Interviewer: The site mixes oily and aromatic side chains with charged ones. How does a binder cover the first kind while accommodating the second? Our target is the Mos1 transposase HTH domain-containing protein from Rhynchophorus ferrugineus.

Target sequence: MDKKEFRVLIKYCFLKGKNTVEAKTWLDAEFSDTAPRKSTIKDWYAKFRRDEMSTEDGERSGCPKEVAADDNI

Starting 91-residue minibinder: DEEEEEEELKKPKKRKRKLLILIIILRLILMDLMMMARRILRAGGGGPPAAARRMIKQIIDLKGEAKELIKRLKKQIAEIEEELQEEEEEQ

Backbone model:
Amino acid sequence: MDKKEFRVLIKYCFLKGKNTVEAKTWLDAEFSDTAPRKSTIKDWYAKFRRDEMSTEDGERSGCPKEVAADDNI
Amino acid sequence: DEEEEEEELKKPKKRKRKLLILIIILRLILMDLMMMARRILRAGGGGPPAAARRMIKQIIDLKGEAKELIKRLKKQIAEIEEELQEEEEEQ
């Protein structure tokens, strides 16, 4: 199995909100003997979490609602 | 699932089957990703918030990667089919 194939599948599980156990279970059901190891899934999840944190900027998790802010102008 | 002492001659056939399964799964993923993005966009009452925009970007990027992978797998399958057809004709 190509590493790019695993990356796409594992990223999908990550975006769906599956934990590594759920992702491993799903991949085993779909691919059986060619599914990635759980350690591989954990490594990719760590990378994706790092990427998510870099895009989040680590500040406000939500933007303030601007619906009321227009009144101040 | 039978495979005897002729497994060496059946490796391209087994590889093709695995690639076909992967393509089916990737197509299902593409459909689900599209639905995920649609739900996010429909839920945005005045435009999606920053977290929703980040999720949509991740979805779009993954859709592109999945589509590219499908194209590569189809090429690999076509090569395997050509090999299998040549084997059959020379048999």

Designer: It approaches with two helices. All structures and effects here are computed predictions, unconfirmed by experiment. Each variant is compared with the working design, the best so far.

Interviewer: On binder helix 2, Q58 hydrogen-bonds to target K11 and touches L15, while E89 has no steady contact. How would you describe the predicted impact of Q58E with E89A on binding?

Designer: Negligible, most likely, so neither is kept. E58 retains target L15 and forms a salt bridge with K11, and binder K18 gains one with target D33. Exposed ion pairs may barely repay the cost of shedding water.

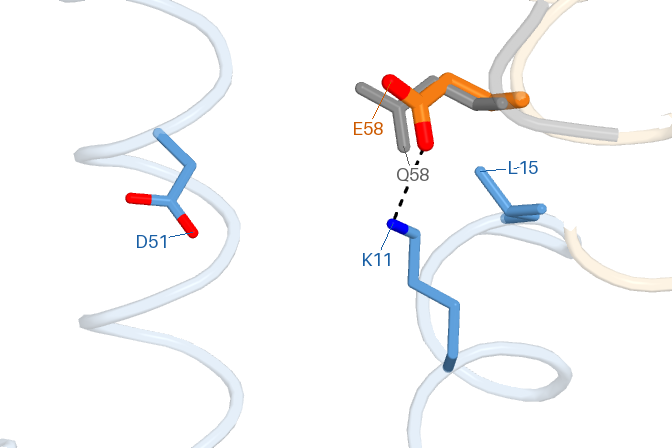
Q58E beside target K11, L15 and D51, with the old side chain gray, the new one orange and target residues blue. Throughout, dashed lines are the polar contacts of just the one model drawn; the text counts only contacts that most of the models share.

Interviewer: Binder R72 grazes target K4. Does R72Y weaken predicted binding?

Designer: No, it looks unaffected, and R72 stays. The tyrosine only brushes target D2, probably too peripheral to matter.

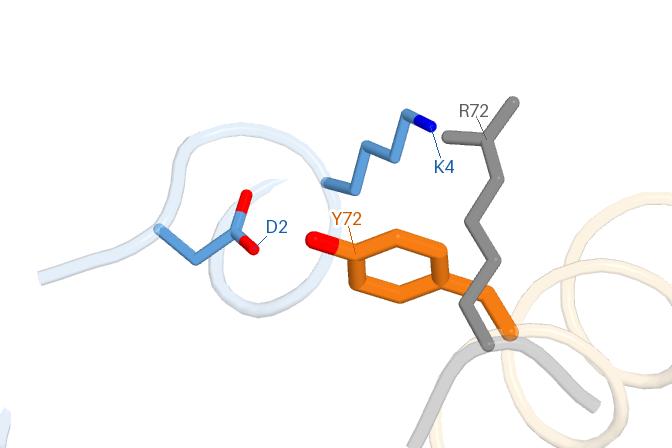
R72Y near target D2 and K4.

Interviewer: I29, on binder helix 1, rests against target Y12. Weaker or stronger in the prediction: the binder with I29P?

Designer: Weaker. Proline still meets Y12, and binder I25 and L26 gain contacts, so the contacts don't explain it. Proline may strain the helix.

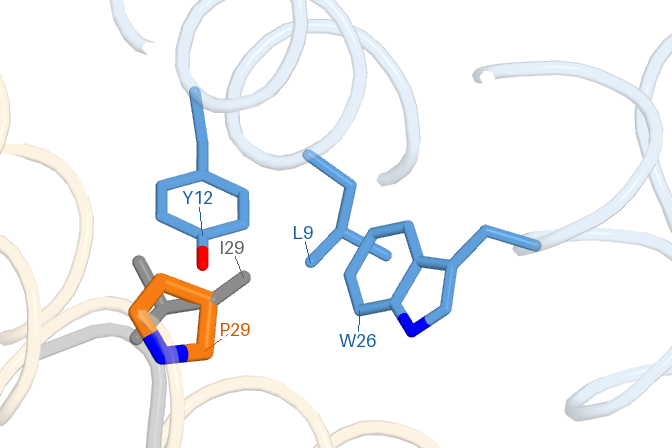
I29P with target L9, Y12 and W26.

Interviewer: Binder E7 has no steady contact, and M55 skims target L15. What is the expected impact of E7R with M55Y?

Designer: Positive, most likely, and both enter the working design. Y55 lies against target L15 and hydrogen-bonds to its backbone, though binder K18 loses target T34. Binder R7 finds no partner, making tyrosine the likelier contributor, but neither substitution is isolated.

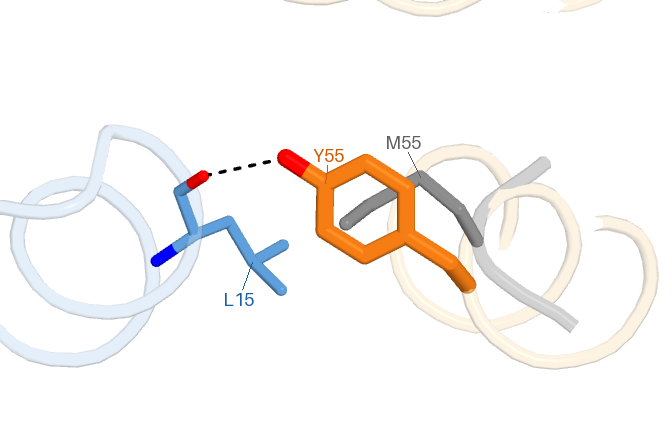
M55Y beside target L15.

Interviewer: Binder L69 sits against target E5 and V8. Does L69H weaken modelled binding?

Designer: Yes, it does. Histidine touches target K4 and V8 and hydrogen-bonds to the K4 backbone, but loses E5. That bond may not compensate for putting a polar ring on an oily surface.

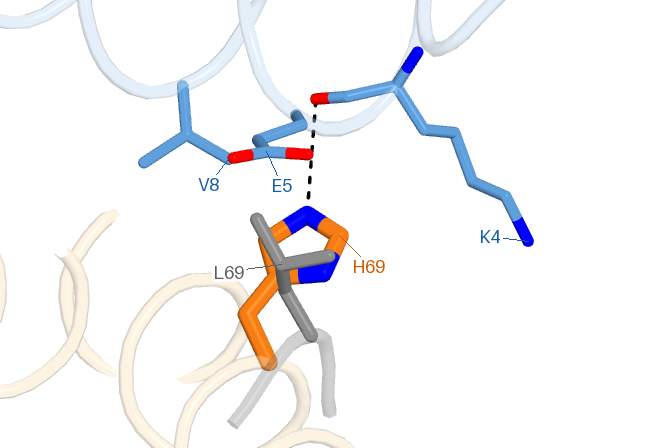
L69H with target K4, E5 and V8.

Interviewer: Binder L62 nestles among target V8, K11, Y12 and L15, while R72 lies near the like-charged target K4. Weaker or stronger with L62K and R72K?

Designer: Predicted to be far weaker, with no reliable placement of the binder. R72K preserves charge, so I suspect the cost of burying K62 beside target K11.

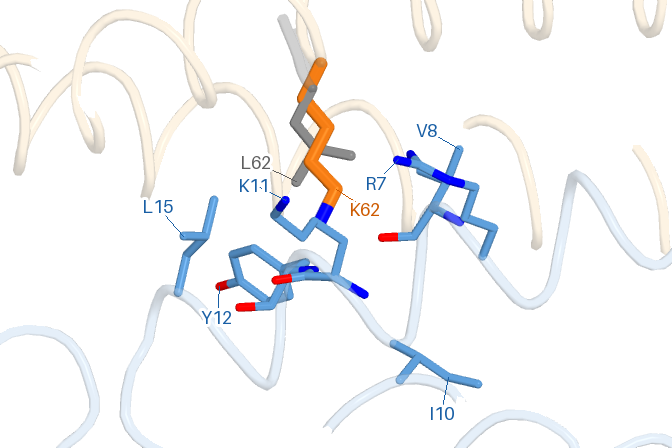
L62K laid onto the earlier design's pose, near target V8, K11, Y12 and L15.

Interviewer: Binder E65 forms a salt bridge with target R7. How does E65K affect predicted binding?

Designer: Negatively, most likely. Lysine merely grazes target V8. Losing the bridge probably outweighs binder R72 moving away from target K4.

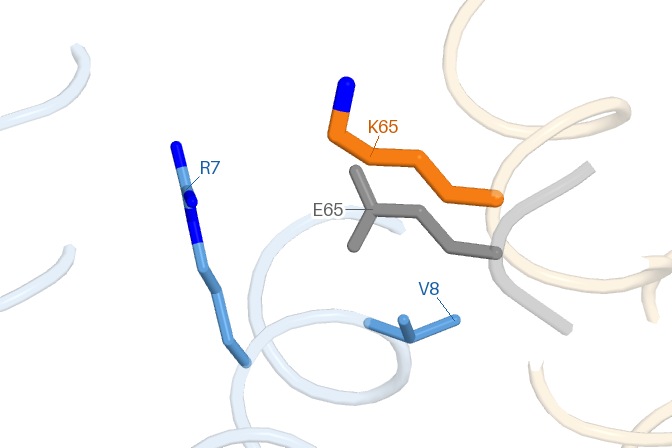
E65K near target R7 and V8.

Interviewer: Binder A51 has no steady partner, Q58 bonds to target K11, and E65 pairs with target R7. Do A51S, Q58Y and E65S together weaken binding?

Designer: Yes, greatly, in the prediction. The binder shifts, and its L62 loses target L15. Y58 leans on target K11 and L15, S65 brushes V8, and S51 stays free. Losing both polar links plausibly contributes.

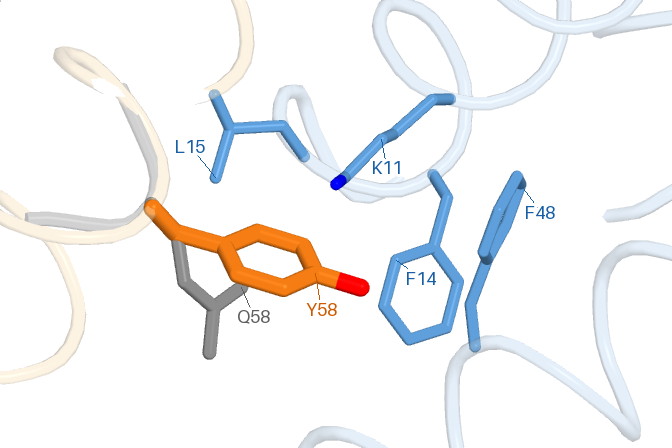
Q58Y with target K11, F14, L15 and F48, the old binder laid onto the new pose.

Interviewer: Back to binder L69, against target E5 and V8. Weaker or stronger with L69I?

Designer: Stronger, as modelled, so it is carried forward. I69 keeps both contacts and adds target K4. The binder resettles, its L22 losing target L9 and its L62 losing target L15. Isoleucine's branching may fit better while staying nonpolar, unlike histidine.

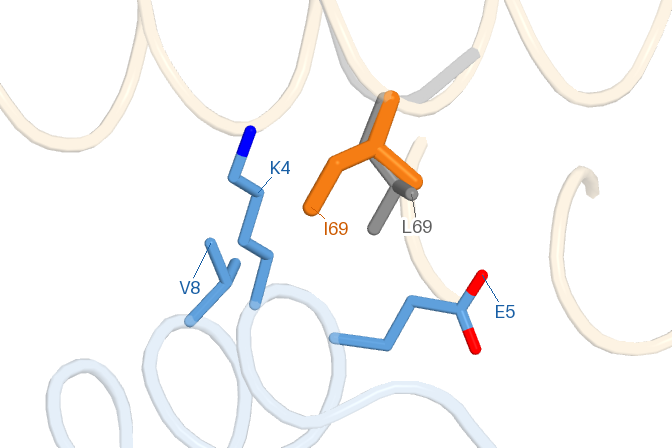
L69I with target K4, E5 and V8, the old binder laid onto the new pose.

Interviewer: Binder A50 just reaches target E59. What is the computed impact of A50P?

Designer: Negligible, most likely, and A50 stays. Proline makes no steady contact, and may be tolerated because it sits near the start of helix 2.

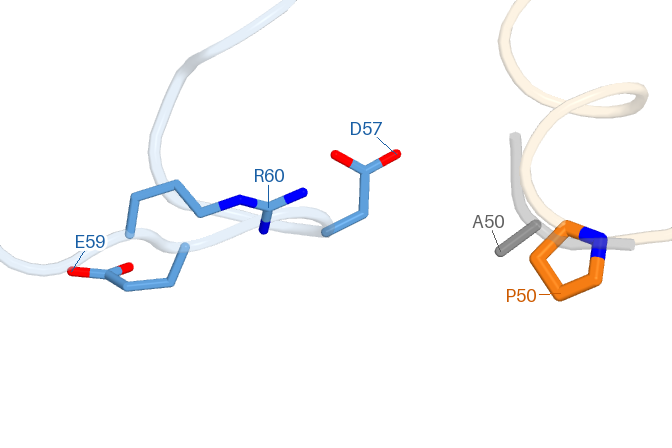
A50P near target D57, E59 and R60.

Interviewer: Binder I25 contacts target W26, E30 and F31, while Q58 meets target K11 and L15. Does I25V with Q58D weaken binding?

Designer: No, predicted binding looks unaffected, and the working design stands. V25 keeps those neighbours, and D58 forms a salt bridge with K11. As the pose shifts, binder I29 gains target W26 and binder R54 loses target E56. The shorter side chains seem to do comparable jobs.

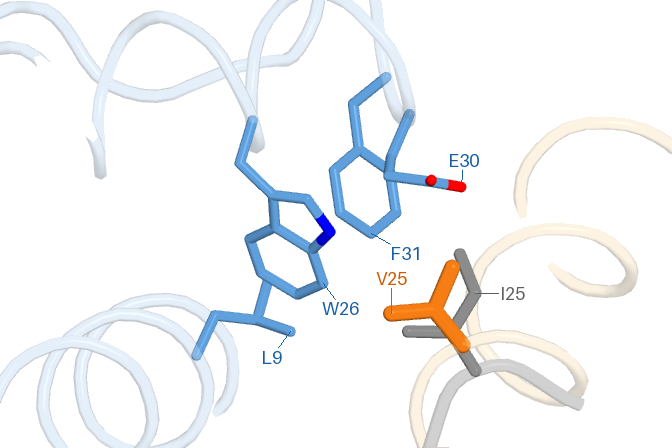
I25V with target W26, E30 and F31.

Interviewer: Binder I29 touches target Y12, L62 contacts target V8, K11 and Y12, and L73 grazes target E5. Weaker or stronger with I29G, L62Q and L73I?

Designer: Much weaker, by prediction. G29 scarcely reaches Y12, Q62 bonds to the V8 backbone but leaves Y12, and I73 still grazes E5. The binder moves, and its Q58 loses the bond to target K11. Uncovering Y12 is a plausible cause, and glycine may also loosen the helix.

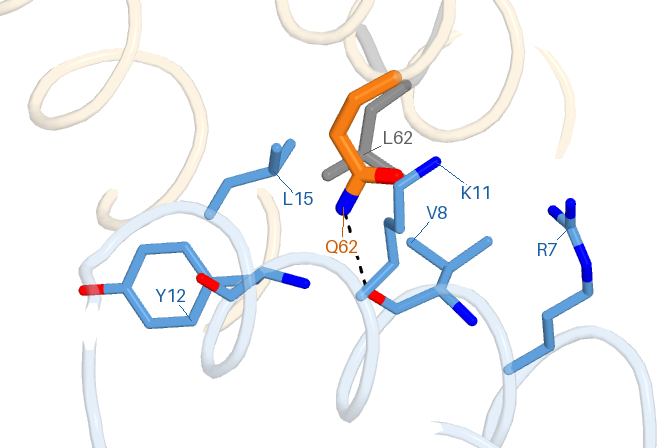
L62Q among target V8, K11, Y12 and L15.

Interviewer: Binder K18 brushes target T34, L33 presses against target Y12, and K67 has no steady contact. What impact is expected from K18S, L33N and K67E?

Designer: Strongly negative, most likely. N33 hardly reaches Y12, S18 and E67 lack partners, and binder M36 loses target L15 as the pose changes. Reduced cover for Y12 again looks relevant, though the substitutions aren't separated.

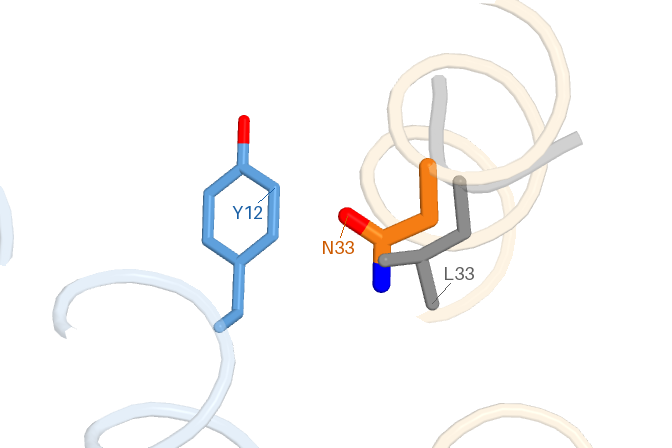
L33N beside target Y12.

Interviewer: Binder L26 skims target V8 and L9, D32 bonds to target Y12 and pairs with K16, and I69 covers target K4, E5 and V8. Do L26G, D32K and I69M weaken predicted binding?

Designer: Yes, severely. G26 loses contact, K32 touches Y12 without either polar link, and M69 settles on V8 and L9. The shifted binder gains contacts elsewhere but loses its Q58 bond to target K11. Charge reversal near K16 is one likely cost.

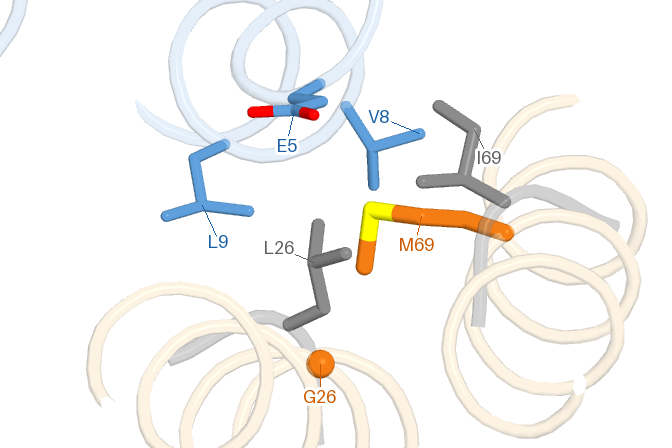
I69M and L26G with target E5, V8 and L9, the old binder laid onto the new pose.

Interviewer: Take binder L62 alone, against target V8, K11 and Y12. Weaker or stronger with L62S?

Designer: Far weaker in the prediction, which yields no trustworthy bound arrangement. Serine is probably too small and polar for that space, consistent with the variants carrying lysine or glutamine there.

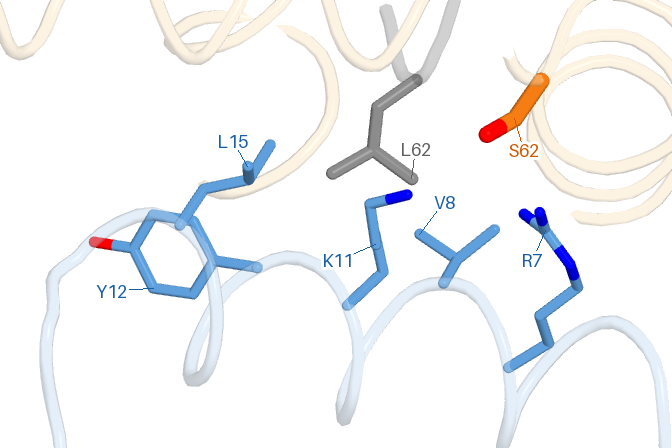
L62S laid onto the earlier design's pose, near target V8, K11, Y12 and L15.

Interviewer: Binder I29 meets target Y12, L30 has no steady contact, and Q58 bonds to target K11. How do I29A, L30E and Q58M affect modelled binding?

Designer: Very negatively, most likely. A29 still touches Y12, and E30 on the binder finds no partner. M58 spreads across target K11, F14, L15, F48 and E52 without the hydrogen bond. The pose shifts, separating binder M36 from target L15 and binder R54 from target E56. Methionine's wider reach apparently cannot offset the combined losses.

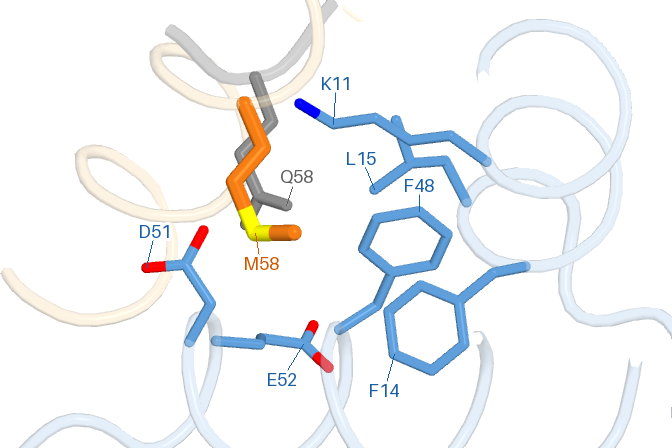
Q58M among target K11, F14, L15, F48 and E52.

Interviewer: Binder I21 and K63 lack steady contacts, while I25 rests on target W26, E30 and F31. Weaker or stronger with I21R, I25V and K63M?

Designer: Stronger, as predicted, and all three are kept. R21 hydrogen-bonds to the backbone of target E30, V25 retains its neighbours, and M63 stays free. The binder shifts, bringing its I29 against target W26. That contact also appears in the neutral I25V variant with Q58D, so R21 is a plausible contributor, though never isolated.

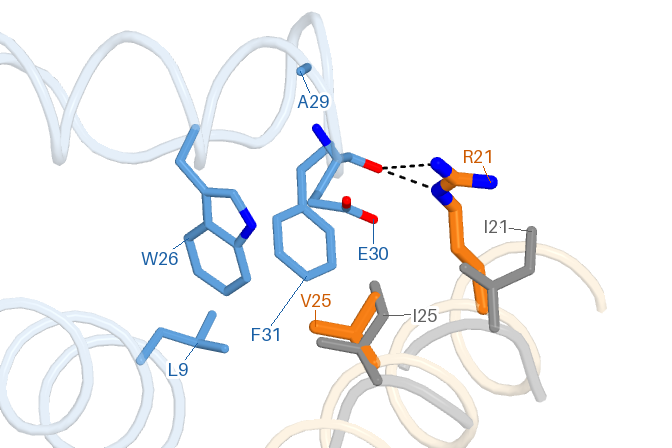
I25V and I21R near target W26, A29, E30 and F31.

Interviewer: Which design comes out best overall?

Designer: The one carrying E7R, I21R, I25V, M55Y, K63M and L69I. Its predicted binding is far better than the start's, with a confidently modelled interface.

Final sequence: DEEEEERELKKPKKRKRKLLRLIIVLRLILMDLMMMARRILRAGGGGPPAAARRYIKQIIDLMGEAKEIIKRLKKQIAEIEEELQEEEEEQ

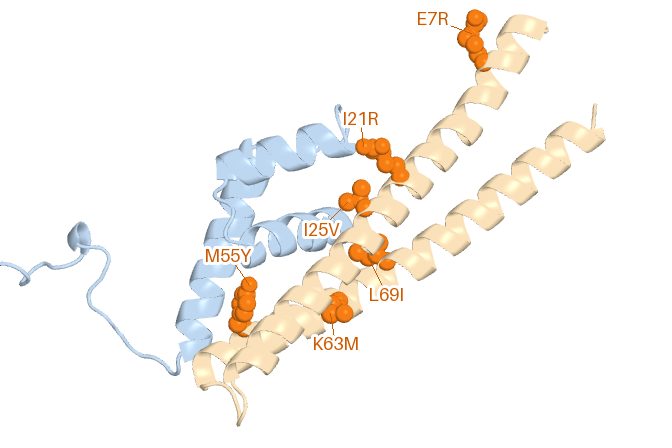
The final complex, target pale blue and binder pale orange, with side chains that differ from the start as orange spheres.

Interviewer: What does this target want from a binder?

Designer: The predictions favor a nonpolar centre: binder L62 against target V8, K11 and Y12, with binder I29 and L33 also covering Y12. They prefer isoleucine at binder position 69 and accept valine or isoleucine at 25, beside target W26 and F31.

Around that centre they favor matched polar partners: binder E65 with target R7, probably binder D32 with target Y12 and K16, and glutamine or an acid at 58 for target K11. Binder Y55 and R21 add bonds to the target backbone, each within an improved combination. They disfavor polar replacements at 62, histidine at 69, proline at 29, and positive charges facing target R7 or K16.